# Nanobody substitutions at the surface of a putative restriction endonuclease

The target is a bacterial protein containing a putative restriction endonuclease domain. Its site consists of a largely hydrophobic strand and the helices and loops around it, which carry several charged and polar side chains.

Target sequence: MNWQEVCDDPTLRDLPYKIELNEWGQIVMSPATSRHSILQGLLIDVLNRLKKDGLVLPECPIQTSKGVKVPDVVWVSSLFLNEHGDETPFEKAAEVCIEVLSPSNTQQEMEEKRELYFARGAKEVWLCDEQGNLSFYDCTGPLTNSSLFPGITRIESIHLH

Starting nanobody sequence: QVQLVESGGGSVQAGGSLRLSCAASGSLSSFLAVGWFRQAPGKEREGVAALITNNGSTYYANSVKGRFTVSLDNAKNTVYLQMNSLKPEDTALYYCAAANPSKMRGRFFDLFKYWGQGTQVTVSA

All structures are models, and every effect on binding comes from a computed interface score rather than a measurement. Residues are numbered sequentially along each chain, not by an antibody scheme. Each trial makes substitutions in the current lead, the best nanobody so far, and is compared with it.

## The hydrophobic strand and the CDR2 edge

Trial 1 makes p.Phe108Tyr in CDR3, where the phenylalanine rests against target Leu55, Leu81 and Gly85 and shares a backbone hydrogen bond with that glycine. The substitution is predicted to be severely damaging. The variant cannot be placed reliably on the target, so its contacts are unknown. The added hydroxyl may be hard to accommodate among nonpolar neighbors.

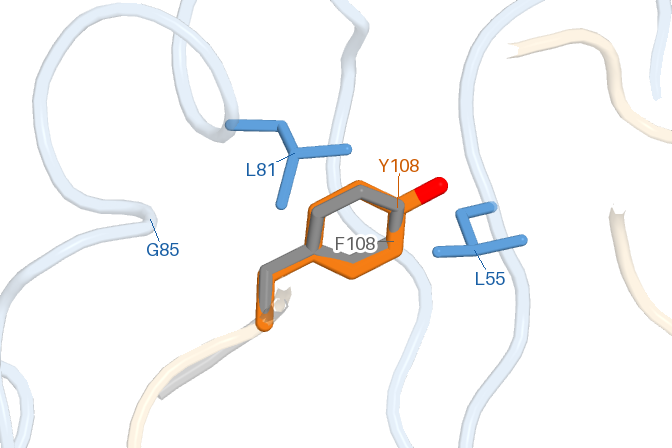
Binder p.Phe108Tyr beside target Leu55, Leu81 and Gly85, with the old side chain gray, the new one orange and target residues blue. Each close-up shows one of several predicted models, with close polar atoms joined by dashes; only those that persist from model to model count as bonds in the text.

Trial 2 introduces p.Ser57Glu in CDR2, replacing a serine that hydrogen bonds to target Asp53 and the Gly54 backbone. The variant is far inferior by the score. Glutamate keeps the Gly54 bond and reaches target Ser78, but the Asp53 bond disappears, as do contacts from binder Asn55 to target Lys52 and Asp53. A longer, negative side chain near an aspartate plausibly unsettles this edge.

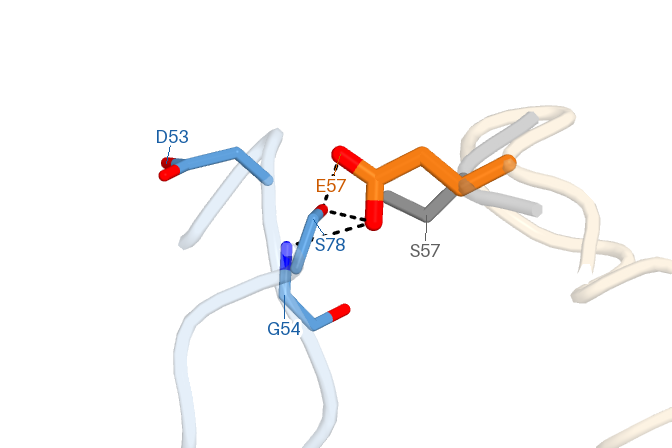
Binder p.Ser57Glu with target Asp53, Gly54 and Ser78.

Trial 3 tests p.Met104Asp in CDR3. The methionine lies against target Leu57, Cys60 and Phe90, and its backbone bonds to that of target Pro58. The predicted effect is strongly negative, and no dependable model of the complex emerges. A likely cause is the cost of stripping water from a carboxylate in a hydrophobic patch.

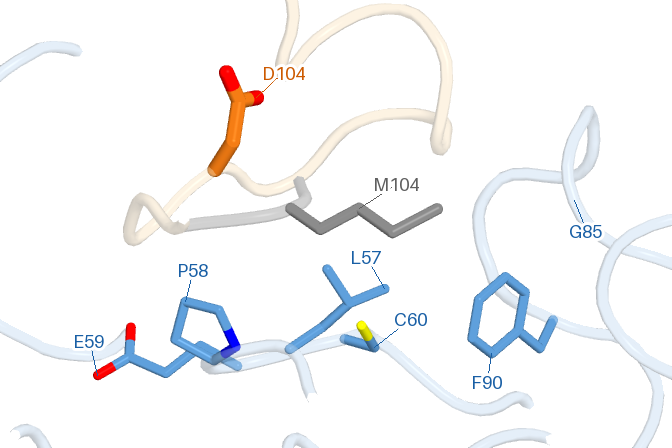
Binder p.Met104Asp among target Leu57, Pro58, Cys60 and Phe90.

Trial 4 makes p.Ser57Thr, again replacing the serine bonded to target Asp53 and Gly54. The substitution is computed to be favorable and enters the current lead. Threonine retains the Gly54 bond and packs against target Ser78, although the Asp53 bond and a backbone bond from binder Tyr60 to target Asn82 are lost. Since glutamate also loses the Asp53 bond, the difference probably lies in threonine adding packing while staying short and neutral.

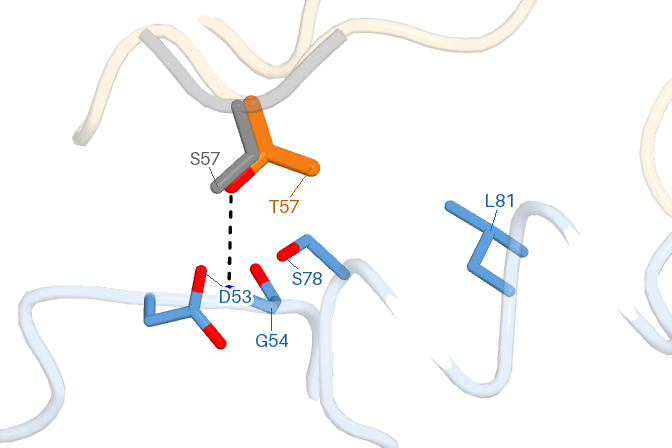
Binder p.Ser57Thr with target Asp53, Gly54, Ser78 and Leu81.

## CDR3 and the flanking helices

Trial 5 combines p.Lys103Phe and p.Arg105Met in CDR3. The lysine contacts target Glu59. The arginine lies against target Trp3 and Cys7, bonds to the Leu12 backbone, and uses its own backbone to bond to Trp3 and Thr88. The pair is inferior by the score. Phenylalanine still touches Glu59, while methionine adds target Val6 but gives up the Leu12 bond. Losing that bond or the positive charge beside Glu59 may outweigh the extra packing.

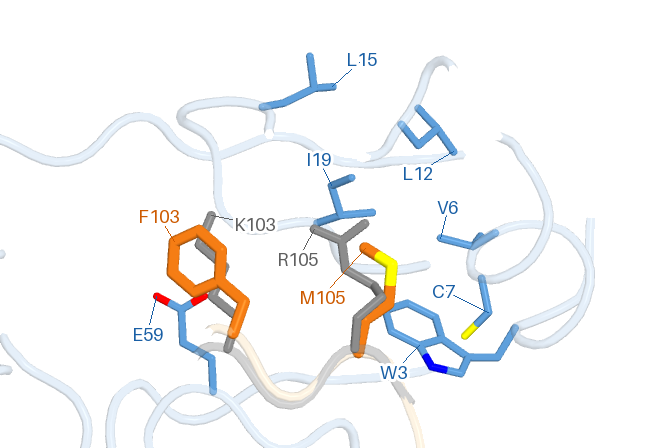
Binder p.Lys103Phe and p.Arg105Met with target Trp3, Val6, Cys7, Leu12 and Glu59.

Trial 6 pairs p.Thr58Asp in CDR2 with p.Pro101Ile in CDR3. The threonine backbone bonds to target Asn82, and the proline only grazes target Ile44 and Pro58. The combination is predicted to be advantageous, and both substitutions are carried forward. Aspartate preserves the backbone bond, while isoleucine makes fuller contact with Ile44 and Pro58. Better hydrophobic filling is a reasonable explanation, but neither substitution is tested alone.

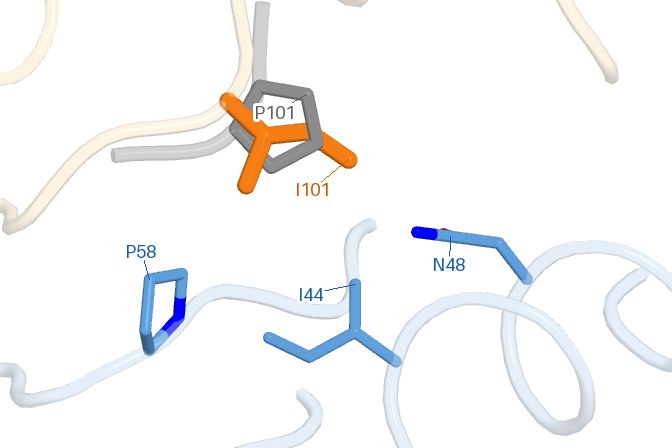
Binder p.Pro101Ile near target Ile44, Asn48 and Pro58.

Trial 7 introduces p.Gly106Ile and p.Phe108Leu in CDR3. The glycine makes marginal contact with target Cys7, Glu87 and Thr88, and the phenylalanine sits against target Leu55, Leu81 and Gly85. The result is computed to be highly unfavorable, with no trustworthy placement of the nanobody. A branched residue may crowd the glycine position, or leucine may fill the ring's space poorly.

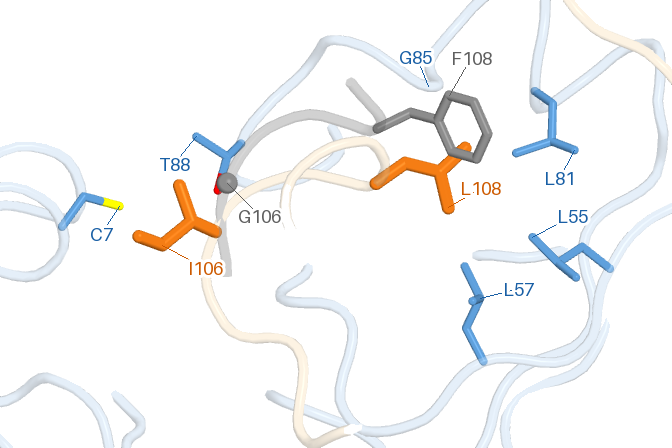
Binder p.Gly106Ile and p.Phe108Leu with target Cys7, Leu55, Leu81, Gly85 and Thr88.

## The rim at target Lys51 and the patch at Phe90

Trial 8 makes p.Asn54Asp in CDR2 and p.Met104Leu in CDR3. The asparagine bonds to the backbone of target Asn48, and the methionine contacts target Leu57, Cys60 and Phe90. The predicted effect is positive, and both join the current lead. Aspartate forms a salt bridge with target Lys51, while leucine keeps the hydrophobic contacts and adds a backbone bond to target Glu59. Either gain may offset the losses at binder Arg105, which no longer engages target Trp3 or bonds to Thr88.

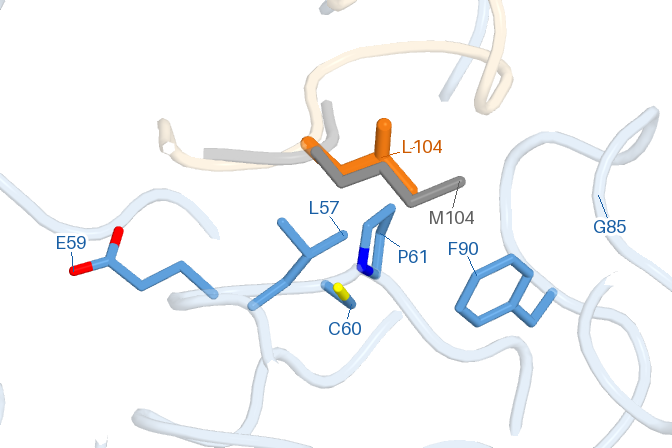
Binder p.Met104Leu among target Leu57, Glu59, Cys60 and Phe90.

Trial 9 applies p.Asp54Asn and p.Thr57Ser, restoring the starting residues. In the current lead, the aspartate pairs with target Lys51, and the threonine both touches and hydrogen bonds to target Gly54 and Ser78. The variant is computed to be unfavorable. The original bonds to target Asn48 and Asp53 return, but the salt bridge and Ser78 contacts go. The latter interactions therefore seem more valuable, taken together.

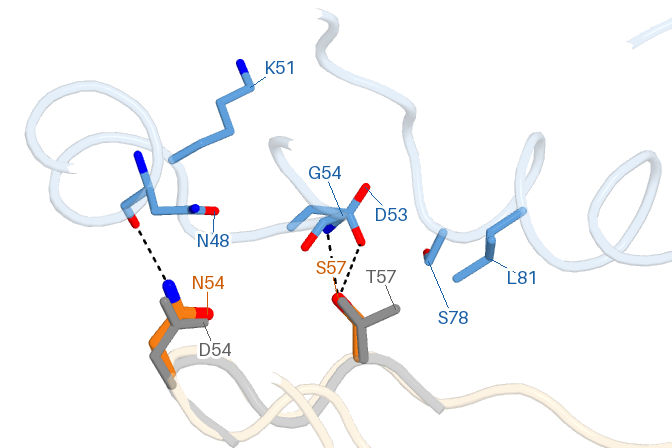
Binder p.Asp54Asn and p.Thr57Ser with target Asn48, Lys51, Asp53, Gly54 and Ser78.

## The target helix and loop from Leu81 to Thr88

Trial 10 couples p.Asp54Asn with p.Tyr59Ser in CDR2. The aspartate pairs with target Lys51, while the tyrosine covers target Leu81, Asn82 and Gly85 and bonds to the Asp86 backbone. By the score, the variant is far inferior. Asparagine returns to target Asn48, and serine offers only a hydrogen bond to Asn82. The drop is larger than in trial 9, which shares p.Asp54Asn. This suggests a cost for removing the ring, although its effect is not isolated.

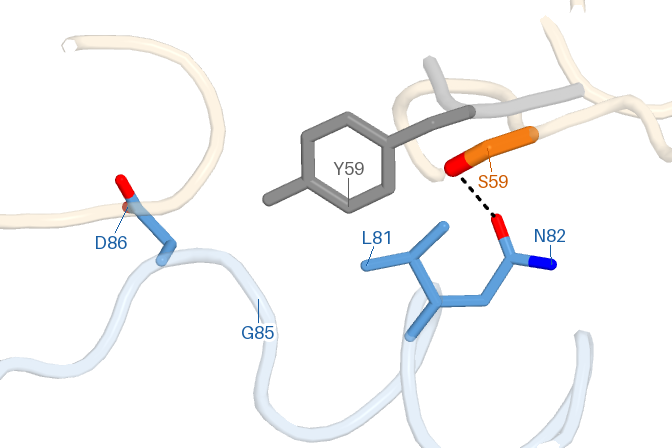
Binder p.Tyr59Ser with target Leu81, Asn82, Gly85 and Asp86.

Trial 11 combines p.Tyr59Ser with p.Ile101Met, replacing the same tyrosine and an isoleucine that now rests on target Pro58. The pair is predicted to be very damaging. Methionine touches target Leu57 as well as Pro58. Serine contacts target Leu81 and bonds to Asn82, but does not reach Gly85 or Asp86. Both serine variants thus lose the tyrosine's hold on this loop, a plausible common cause.

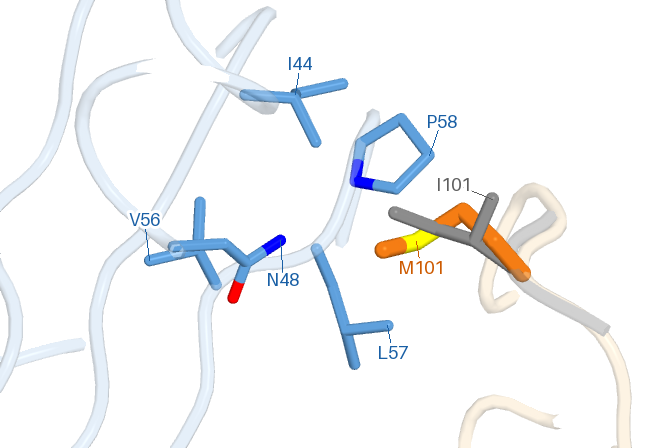
Binder p.Ile101Met near target Ile44, Leu57 and Pro58.

Trial 12 tests p.Asp58Ser in CDR2 and p.Arg107Leu in CDR3. The aspartate backbone bonds to target Asn82. The arginine runs along target Asp86, Glu87 and Thr88, forming a salt bridge with Asp86. The predicted effect is sharply negative, and the arrangement of the complex is uncertain. Removing a positive charge from beside this acidic loop is a likely contributor, though a role for binder position 58 cannot be excluded.

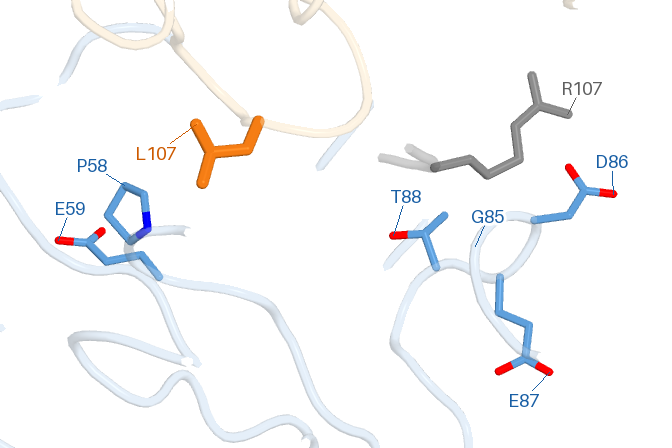
Binder p.Arg107Leu, laid onto the earlier design's pose, beside target Asp86, Glu87 and Thr88.

Trial 13 makes p.Tyr59Trp alone, at the tyrosine spanning target Leu81, Asn82, Gly85 and Asp86. It is computed to be strongly unfavorable. Tryptophan retains packing on Leu81 and Asn82 but loses the Gly85 contact and the Asp86 backbone bond, and binder Leu104 parts from target Leu57. An aromatic ring alone appears insufficient, and tyrosine's shape and hydroxyl probably both matter.

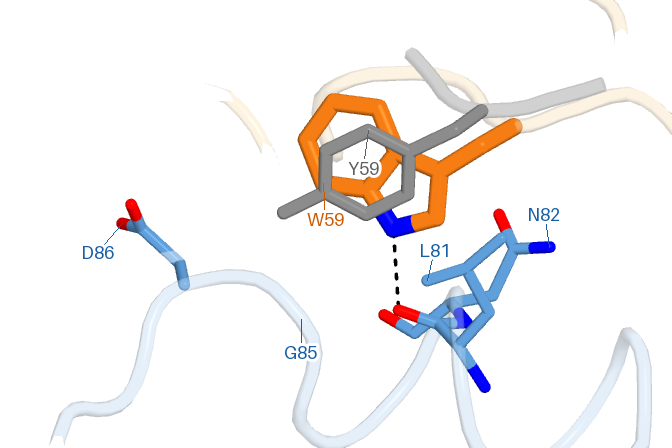
Binder p.Tyr59Trp with target Leu81, Asn82, Gly85 and Asp86.

## The target segment from Asn48 to Leu55

Trial 14 introduces p.Asp54Tyr at the partner of target Lys51. The variant is inferior by the score. Tyrosine touches and hydrogen bonds to target Asn48, but the salt bridge is gone and binder Leu104 again loses target Leu57. Together with the asparagine variants, this suggests that charge pairing with Lys51 is worth more than contact with Asn48.

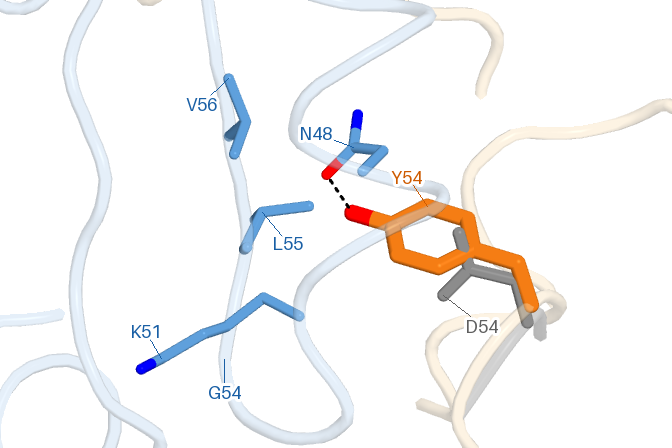
Binder p.Asp54Tyr near target Asn48, Lys51 and Gly54.

Trial 15 pairs p.Asn55Arg in CDR2 with p.Phe108Tyr. The asparagine touches target Asp53 and bonds to the Gly54 backbone, and the phenylalanine contacts target Leu55, Leu81 and Gly85. The combination is predicted to be severely damaging and yields no reliable binding geometry. Because p.Phe108Tyr behaves similarly alone in trial 1, it could account for the result, leaving the arginine's effect unknown.

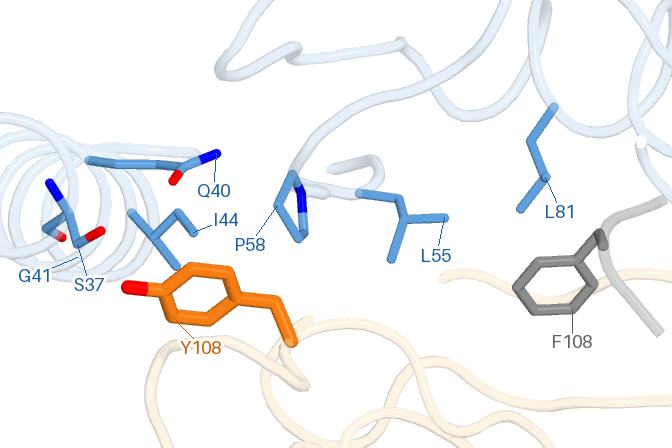
Binder p.Phe108Tyr, laid onto the earlier design's pose, with target Ile44, Leu55, Pro58 and Leu81.

Trial 16 combines p.Asn55Tyr and p.Lys103Ile, replacing the asparagine at target Asp53 and Gly54 and the lysine at target Glu59. The predicted effect is strongly negative, and the model is too uncertain for contacts to explain it. Larger or more hydrophobic side chains may suit these polar edges poorly, but the two contributions cannot be separated.

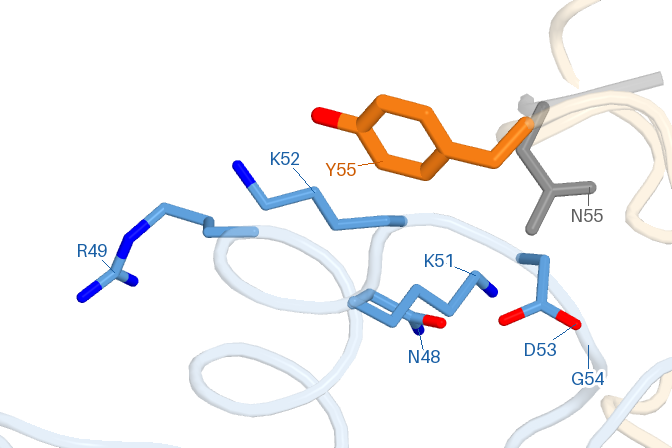
Binder p.Asn55Tyr, laid onto the earlier design's pose, near target Lys51, Lys52, Asp53 and Gly54.

## The whole interface

The best design is the one from trial 8, carrying p.Asn54Asp, p.Ser57Thr, p.Thr58Asp, p.Pro101Ile and p.Met104Leu. It is far superior to the starting nanobody by the score, and its interface is predicted with confidence.

Final nanobody sequence: QVQLVESGGGSVQAGGSLRLSCAASGSLSSFLAVGWFRQAPGKEREGVAALITDNGTDYYANSVKGRFTVSLDNAKNTVYLQMNSLKPEDTALYYCAAANISKLRGRFFDLFKYWGQGTQVTVSA

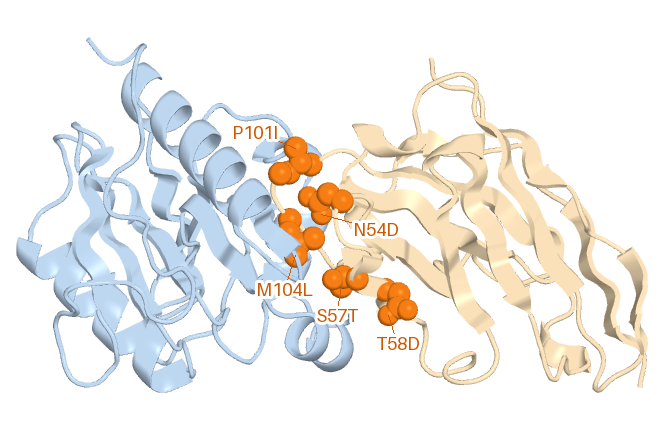
The final complex, with the target pale blue, the binder pale orange and side chains that differ from the start as orange spheres.

The predictions favor a binder that covers the target strand with nonpolar side chains: Phe108 against target Leu55 and Leu81, Leu104 against target Leu57, Cys60 and Phe90, and Ile101 against target Pro58. Binder Leu32, Ile52 and Leu111 also touch the strand but are untested.

Around this center, they favor a short, neutral Thr57 at target Gly54 and Ser78, and Tyr59 reaching the backbone of target Asp86. They also favor complementary charges, with binder Asp54 at target Lys51 and binder Arg107 at target Asp86. Binder Asn55, Asp58, Lys103, Arg105 and Gly106 are best retained, although support for them, as for Ile101, Leu104 and Arg107, comes from paired substitutions.

The predictions most clearly disfavor a carboxylate at binder position 104, glutamate at 57, an added hydroxyl at 108, tryptophan at 59 and tyrosine at 54. Paired trials also argue against shrinking binder Tyr59 or exchanging the basic CDR3 residues for hydrophobic ones.